Biochemist: The target is the MIP18 family-like domain-containing protein from Caldisericum exile: MNELERKIIEALKKVKDPETGNDIISENLVYGFTPKEQYIKVFVSFEGSTPTCNFCKAISWTIIDKISSEIISALKEIGFETVEVVEELNPKLIYKAG

The starting antibody Fv, numbered sequentially along each chain, is: VH: QVQLVQSGAEVKKPGASVKVSCKASGYTFTRYLISWVRQAPGQGLEWMGVILTPDLIMYAQKLQGRVTMTTDTSTSTAYMELRSLRSDDTAVYYCARLLIRRMDVWGQGTTVTVSS VL: DIQMTQSPSSLSASVGDRVTITCRASEDIDDAVSWYQQKPGKAPKLLIYAADRLETGVPSRFSGSGSGTDFTLTISSLQPEDFATYYCQQYYDGITFGQGTKLEIK

In silico complex, binder last:
Amino acid sequence: MNELERKIIEALKKVKDPETGNDIISENLVYGFTPKEQYIKVFVSFEGSTPTCNFCKAISWTIIDKISSEIISALKEIGFETVEVVEELNPKLIYKAG
Amino acid sequence: QVQLVQSGAEVKKPGASVKVSCKASGYTFTRYLISWVRQAPGQGLEWMGVILTPDLIMYAQKLQGRVTMTTDTSTSTAYMELRSLRSDDTAVYYCARLLIRRMDVWGQGTTVTVSS
Amino acid sequence: DIQMTQSPSSLSASVGDRVTITCRASEDIDDAVSWYQQKPGKAPKLLIYAADRLETGVPSRFSGSGSGTDFTLTISSLQPEDFATYYCQQYYDGITFGQGTKLEIK
């Protein structure tokens, strides 16, 4: 694992899942990332974690937006200019970009 | 430690308003949601609403139009204001941290008494 | 609104007893139920969520089961500190609580 990949993982470990209290790396929500210069795409599995109930979906989307914002902030803090957070099994689903 | 601390007891007359505060500590306030629940004397729990974003609040239908919920992220504090108070609004008012499937941390409660 | 009807309204039991409290939803709510314990003068405390998932730090004598419309909370061996009122709560569409079950220790 190269130095850049280590920095990315350390930054992502600062992001917690409010539902479990665990960081998103330790609970396997992050499936991968593709850095390219000042850009990075992060692949997450949020659909597998979303409950089926209507009220749960509204709360879940709000929490997903909060987690995605923290991912972007953490990766910008280590030097990326553009961050995309996408669903790993459906990368056309962009949760947040910034 | 994760904690929600509420403002003190209030005594109000019918027609007045009350604003209860709920100060969070021990966690990142903006990462979680705050919900409000009340309990009339000798009665069960009644959900009042949840703040999803500063511009989007879900209120219980019974209270729609009389309740306003807000947050102040600079002080990590949530507020619930209930207007046009009636005697049947006498209750203990709780704030709680809402997750997708549960309310895991609760404030100590604020007693509001509405009497003439 | 989805109504949650608890049964019984109250019961008395002895230390060591197995206690079961039921909650019925007015419509199918999948597993969207949580259970709370409330002692006099205290805020509610979360026990169970998603019908059968035990919250961290809650004793293993508490368990939950059910799906659809019928749900149960079970205390496998009642302890003196379990004297409380218990509430079920749905979170399928809005939030509503059952009316509560008061558990008294003989």

Structural biologist: The structures and outcomes here all come from a computational model, so they are plausible but untested predictions.

Biochemist: What does VH L99A do?

Structural biologist: It ranks far lower than the start. VH L99, in CDR-H3, rests against E19 in a target loop. Alanine may cover too little of it, though the mutant has no reliable pose to check.

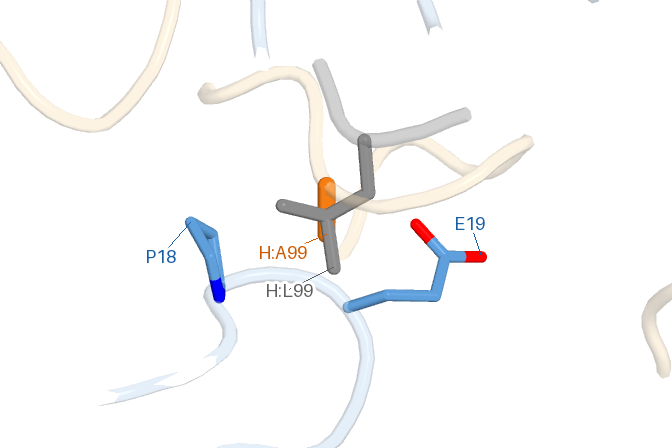
VH L99A overlaid on the earlier pose by target P18 and E19, with the old side chain gray, the new orange and target residues blue. Here and below, any dashes link polar atoms that lie close in one sampled model; the description keeps to bonds found in a majority of the models.

Biochemist: And VH R31K+L98E?

Structural biologist: Predicted affinity is much lower. VH R31, in CDR-H1, lies against target K16 and forms a salt bridge with E70, while VH L98 grazes target I59. Lysine's shorter reach or a charge beside that hydrophobic residue could be responsible, but the new pose is uncertain.

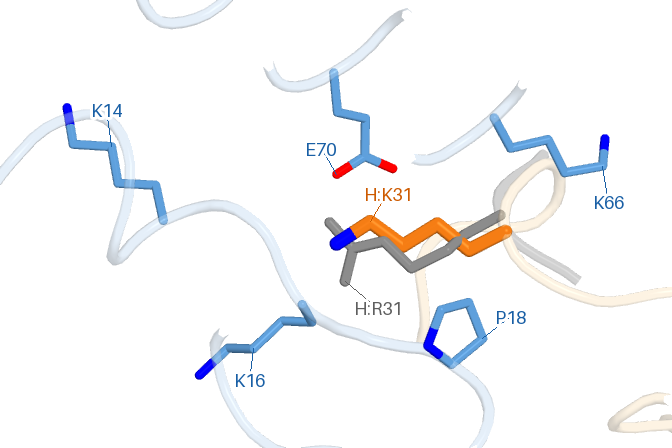
VH R31K overlaid on the earlier pose near target K16 and E70.

Biochemist: What about VH I100M + VL I95V?

Structural biologist: The pair is predicted to impair binding severely. VH I100 nestles among target E19, P51, C56, I59, S60 and I63, and VL I95 meets target F55. Flexible methionine or smaller valine might fit less snugly; no dependable pose emerges.

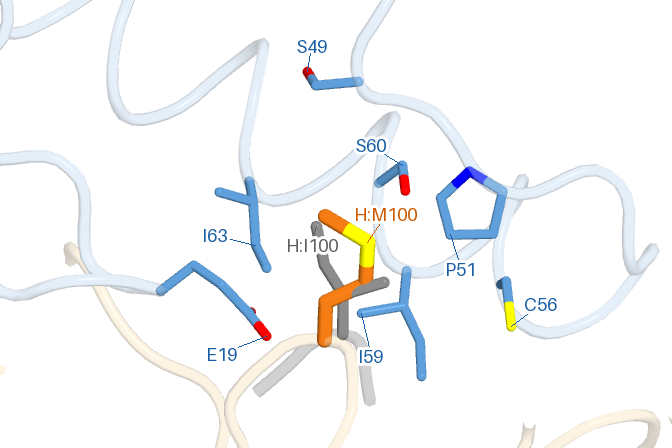
VH I100M among target E19, P51, C56, I59 and I63.

Biochemist: Does VL Y92Q matter?

Structural biologist: It ranks about level, so the start stays. In CDR-L3, glutamine keeps tyrosine's contact with target C53 and its backbone hydrogen bond to F55, suggesting the ring is dispensable.

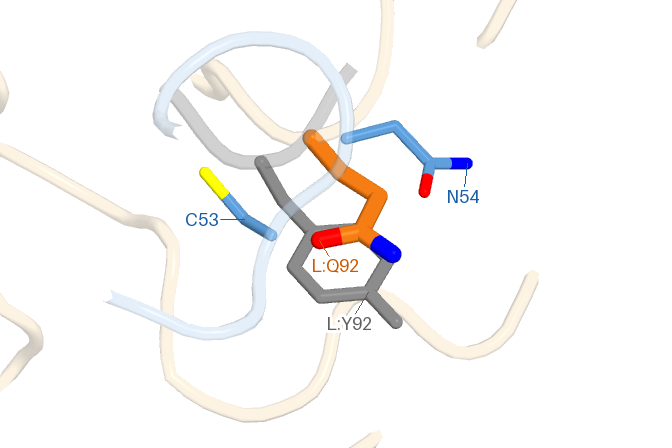
VL Y92Q beside target C53 and N54.

Biochemist: How does VH L52I + VL I95V fare?

Structural biologist: It ranks lower, with no trustworthy pose. VH L52, in CDR-H2, only brushes target I59 and T62. Both mutants containing VL I95V fall back, perhaps through poorer packing on target F55, but neither isolates it.

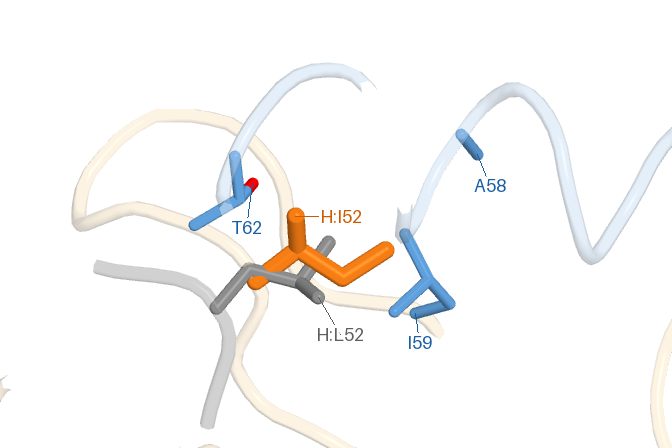
VH L52I near target A58, I59 and T62.

Biochemist: And VH L98I alone?

Structural biologist: Predicted affinity is far lower, and the pose is unresolved. Leucine's light touch on target I59 hardly explains that. Branching nearer the backbone may disturb CDR-H3.

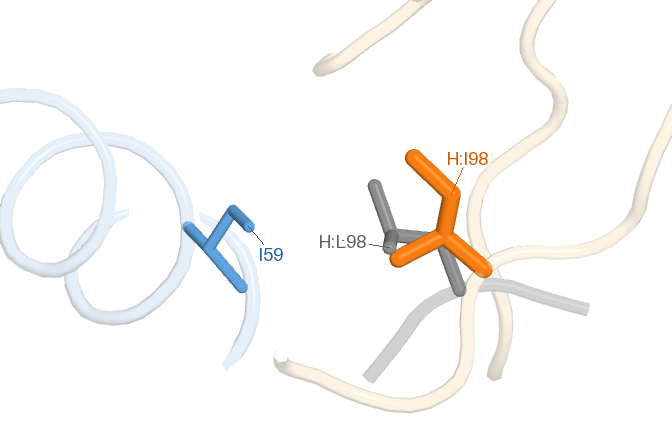
VH L98I near target I59.

Biochemist: What happens with VH T30E+R31H?

Structural biologist: It is predicted to impair binding. VH T30 hydrogen-bonds to target K66 through its backbone, which glutamate could also do, but histidine is a poor substitute in arginine's salt bridge to target E70. Without a firm pose, that is conjecture.

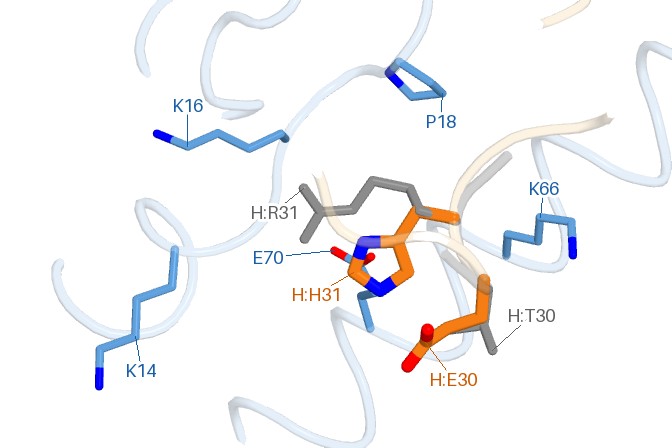
VH T30E+R31H near target K16, K66 and E70.

Biochemist: What about VH L99W?

Structural biologist: It ranks much lower and cannot be placed with confidence. Tryptophan may be too bulky beside target E19. With the alanine result, this suggests a need for leucine's size.

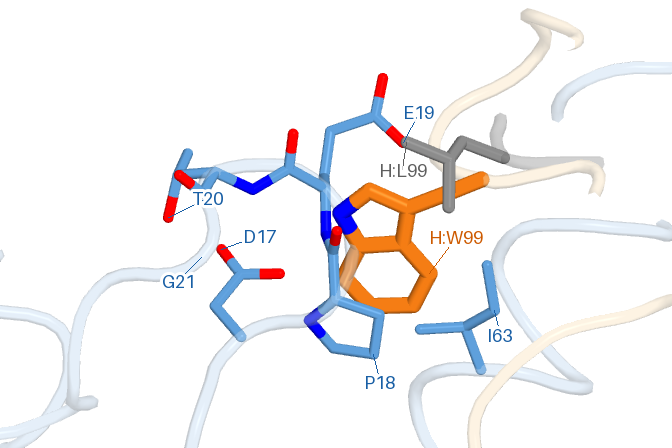
VH L99W overlaid on the earlier pose along target D17 to G21.

Biochemist: And VH Y32F+R101Q?

Structural biologist: Predicted affinity is lower. VH Y32 lies on target P18, while VH R101 touches target P51 and pairs with the charge of E19. The mutant gives up a hydroxyl and a positive charge, and its uncertain pose cannot say which matters.

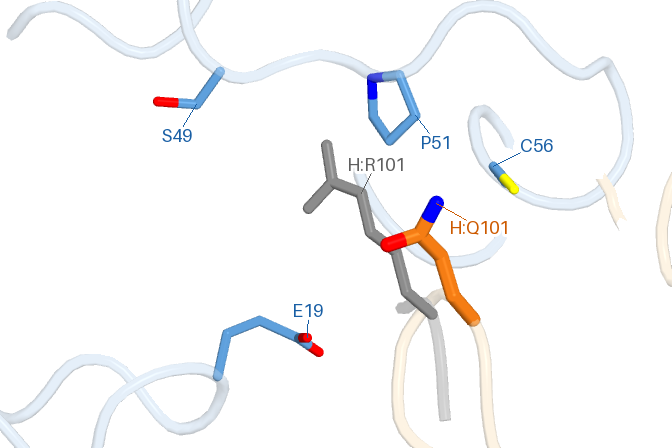
VH R101Q near target E19 and P51.

Biochemist: How about VH T30N+I100T?

Structural biologist: The ranking is essentially unchanged, and neither change is kept. Asparagine preserves the backbone bond to target K66. Threonine retains only C56 among isoleucine's packing partners but adds a hydrogen bond to target E19, which may compensate. The VH R101 salt bridge disappears.

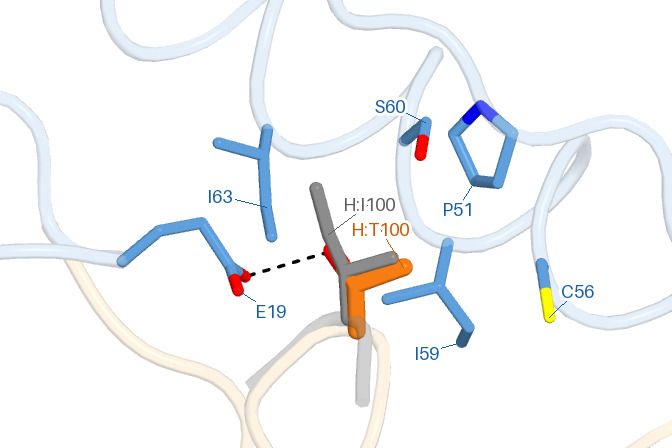
VH I100T among target E19, C56, I59 and I63.

Biochemist: What does VH R31L+L99A give?

Structural biologist: It ranks lower than the start. VH L31 lies against target K16, K66, I67 and E70 but cannot form the salt bridge, and VH A99 only skims target P18 and E19. The drop is smaller than for L99A alone, so the new packing may offset some loss.

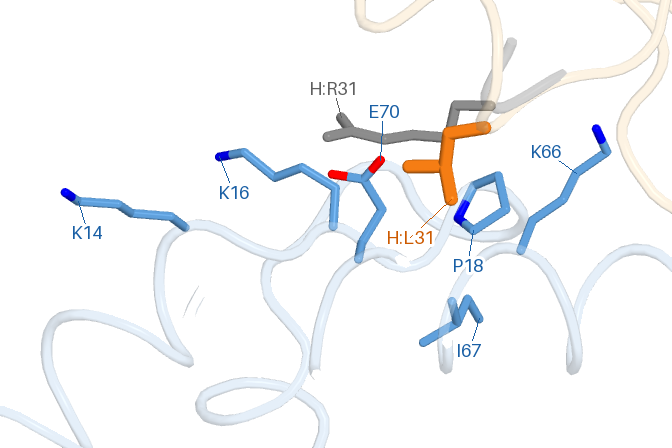
VH R31L near target K16, K66, I67 and E70.

Biochemist: And VL Y91R+G94L?

Structural biologist: This pair is predicted to improve binding and becomes the best design so far. Arginine makes only glancing contacts where tyrosine sat against target C56, but leucine gives VL position 94 a side chain to lay on target F55. VH V50 also reaches F55 and VH L98 settles on target I59, though VH R101 loses its salt bridge. Better burial of hydrophobic surface may explain the gain, which cannot be assigned to either change.

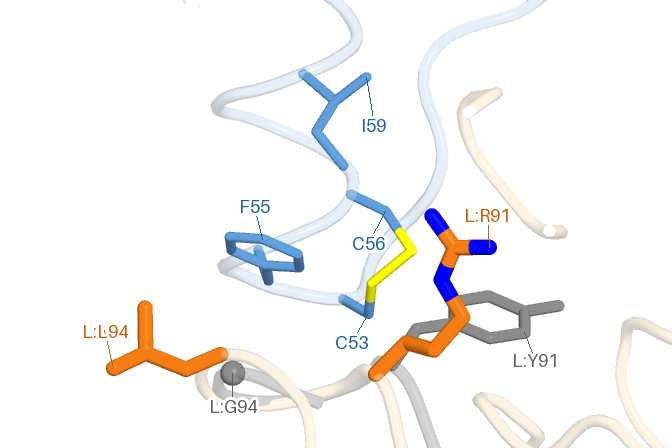
VL Y91R+G94L around target C53, F55, C56 and I59.

Biochemist: What does VL Y92Q do on that background?

Structural biologist: Here it ranks higher and is carried forward. Glutamine still touches target C53, although the backbone bond to F55 drops out. VH L33, W47 and L52 gain packing on target T62, F55 and I59, respectively. The same change was neutral earlier, so its value seems to depend on its neighbours.

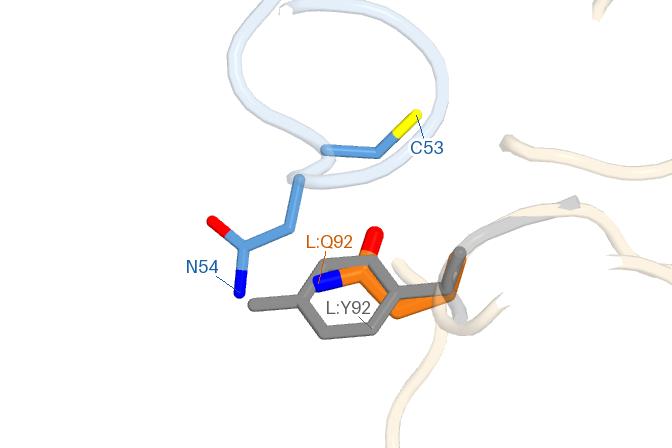
VL Y92Q beside target C53 and N54, with VL R91 and L94 in the background design.

Biochemist: And VH L99D?

Structural biologist: Predicted affinity is far lower than for the best design so far, with no credible pose. Leucine now contacts target P18 and E19. Aspartate offers less nonpolar surface and would probably repel that glutamate.

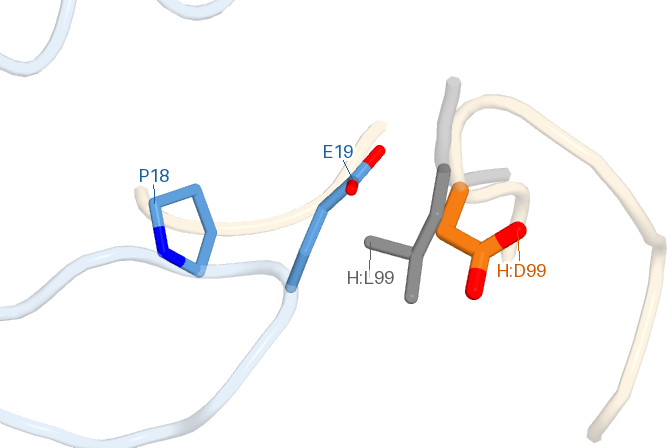
VH L99D beside target P18 and E19.

Biochemist: What about VH T30F?

Structural biologist: It is predicted to improve binding, and it is kept. The backbone bond to target K66 survives, and the ring adds packing on K66 and E70, plausibly using the nonpolar stems of these charged helix residues. VH L99 loses contact with target P18.

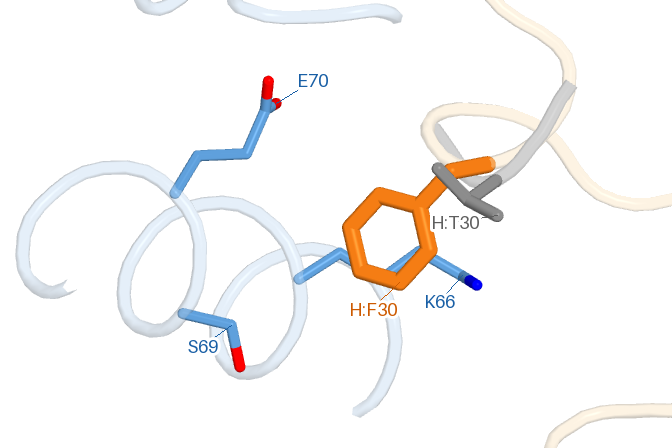
VH T30F near target K66, S69 and E70.

Biochemist: How does VH L56K + VL D93E do?

Structural biologist: It ranks higher, making it the best design so far. VH position 56 has no lasting target contact with either residue. Glutamate, one carbon longer than aspartate, now touches and hydrogen-bonds to target N54. VH L33 trades target T62 for I59 and I63, VH M58 gains A58, and VH L52 leaves I59. The added reach is a plausible cause, but the changes are not tested separately.

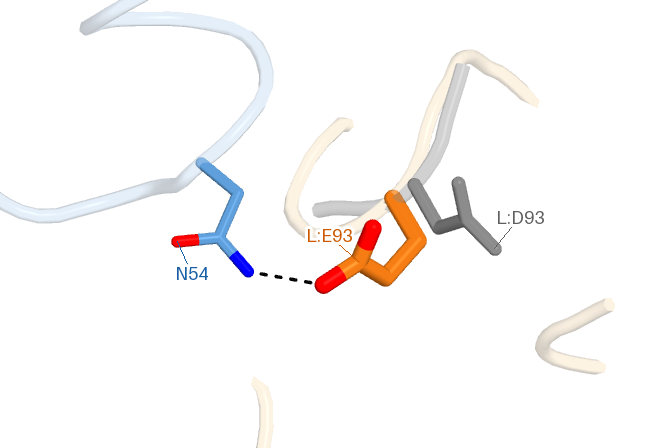
VL D93E beside target N54.

Biochemist: And VH M58I + VL Q92I?

Structural biologist: Together they are predicted to impair binding sharply. VH I58 keeps target F55 but loses A58. VL I92 keeps target C53 but lacks the backbone bonds that glutamine makes to N54 and F55 in the best design so far. VH L98 also loses target F55, and VH I100 loses C56 and I59, so these branched side chains may unsettle the wider interface.

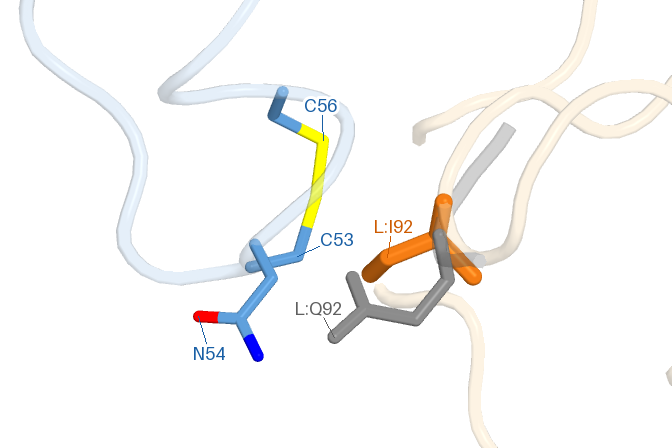
VL Q92I near target C53, N54 and C56.

Biochemist: What does VH Y32V do?

Structural biologist: It ranks far lower. Tyrosine's ring lies on target P18, a favorable kind of pairing, whereas valine makes no sustained contact. Its neighbours suffer too: VH F30 loses packing on target K66, VH R31 its bond to the K14 backbone, and VH L33 its contact with I63. The ring seems to brace CDR-H1.

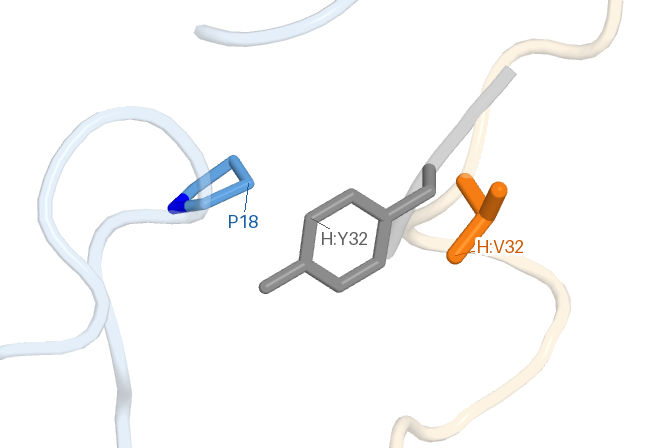
VH Y32V beside target P18.

Biochemist: Which design is best overall?

Structural biologist: The one with VH T30F+L56K and VL Y91R+Y92Q+D93E+G94L, which ranks far higher than the start and has a confidently predicted interface: VH: QVQLVQSGAEVKKPGASVKVSCKASGYTFFRYLISWVRQAPGQGLEWMGVILTPDKIMYAQKLQGRVTMTTDTSTSTAYMELRSLRSDDTAVYYCARLLIRRMDVWGQGTTVTVSS VL: DIQMTQSPSSLSASVGDRVTITCRASEDIDDAVSWYQQKPGKAPKLLIYAADRLETGVPSRFSGSGSGTDFTLTISSLQPEDFATYYCQQRQELITFGQGTKLEIK

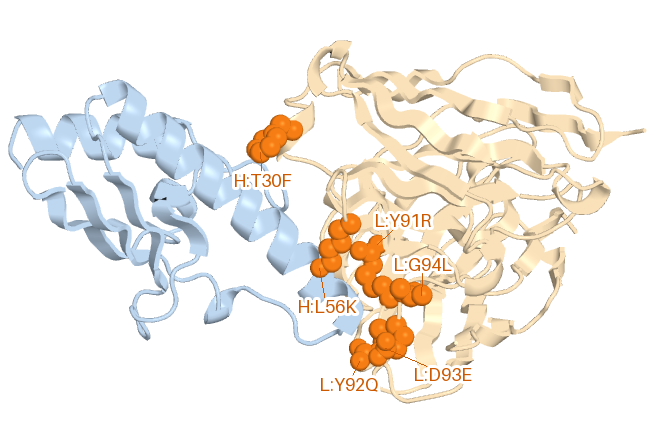
The final complex, with the target pale blue, the binder pale orange and the changed side chains as orange spheres.

Biochemist: So what does this target want from a binder?

Structural biologist: The predictions favor hydrophobic cover for the helical face bearing target F55, C56, I59 and I63, supplied by VH L33, W47, V50, M58, L98 and I100 and VL I95. Target E19 suits backbone hydrogen bonds from CDR-H3, a salt bridge from VH R102 and a leucine at VH 99. In CDR-H1, they favor aromatic rings at VH 30 and 32, against target K66 and P18, with arginine at VH 31 for E70. In CDR-L3, they favor arginine with leucine at VL 91 and 94, glutamine at 92 beside target C53, and a polar side chain at 93 long enough to reach N54.

They argue against small, bulky or acidic replacements at VH 99, isoleucine at VH 98 and valine at VH 32. Replacing VH R31, shortening VL I95 and putting isoleucine at VH 58 and VL 92 also look unfavorable, though that evidence comes only from paired changes.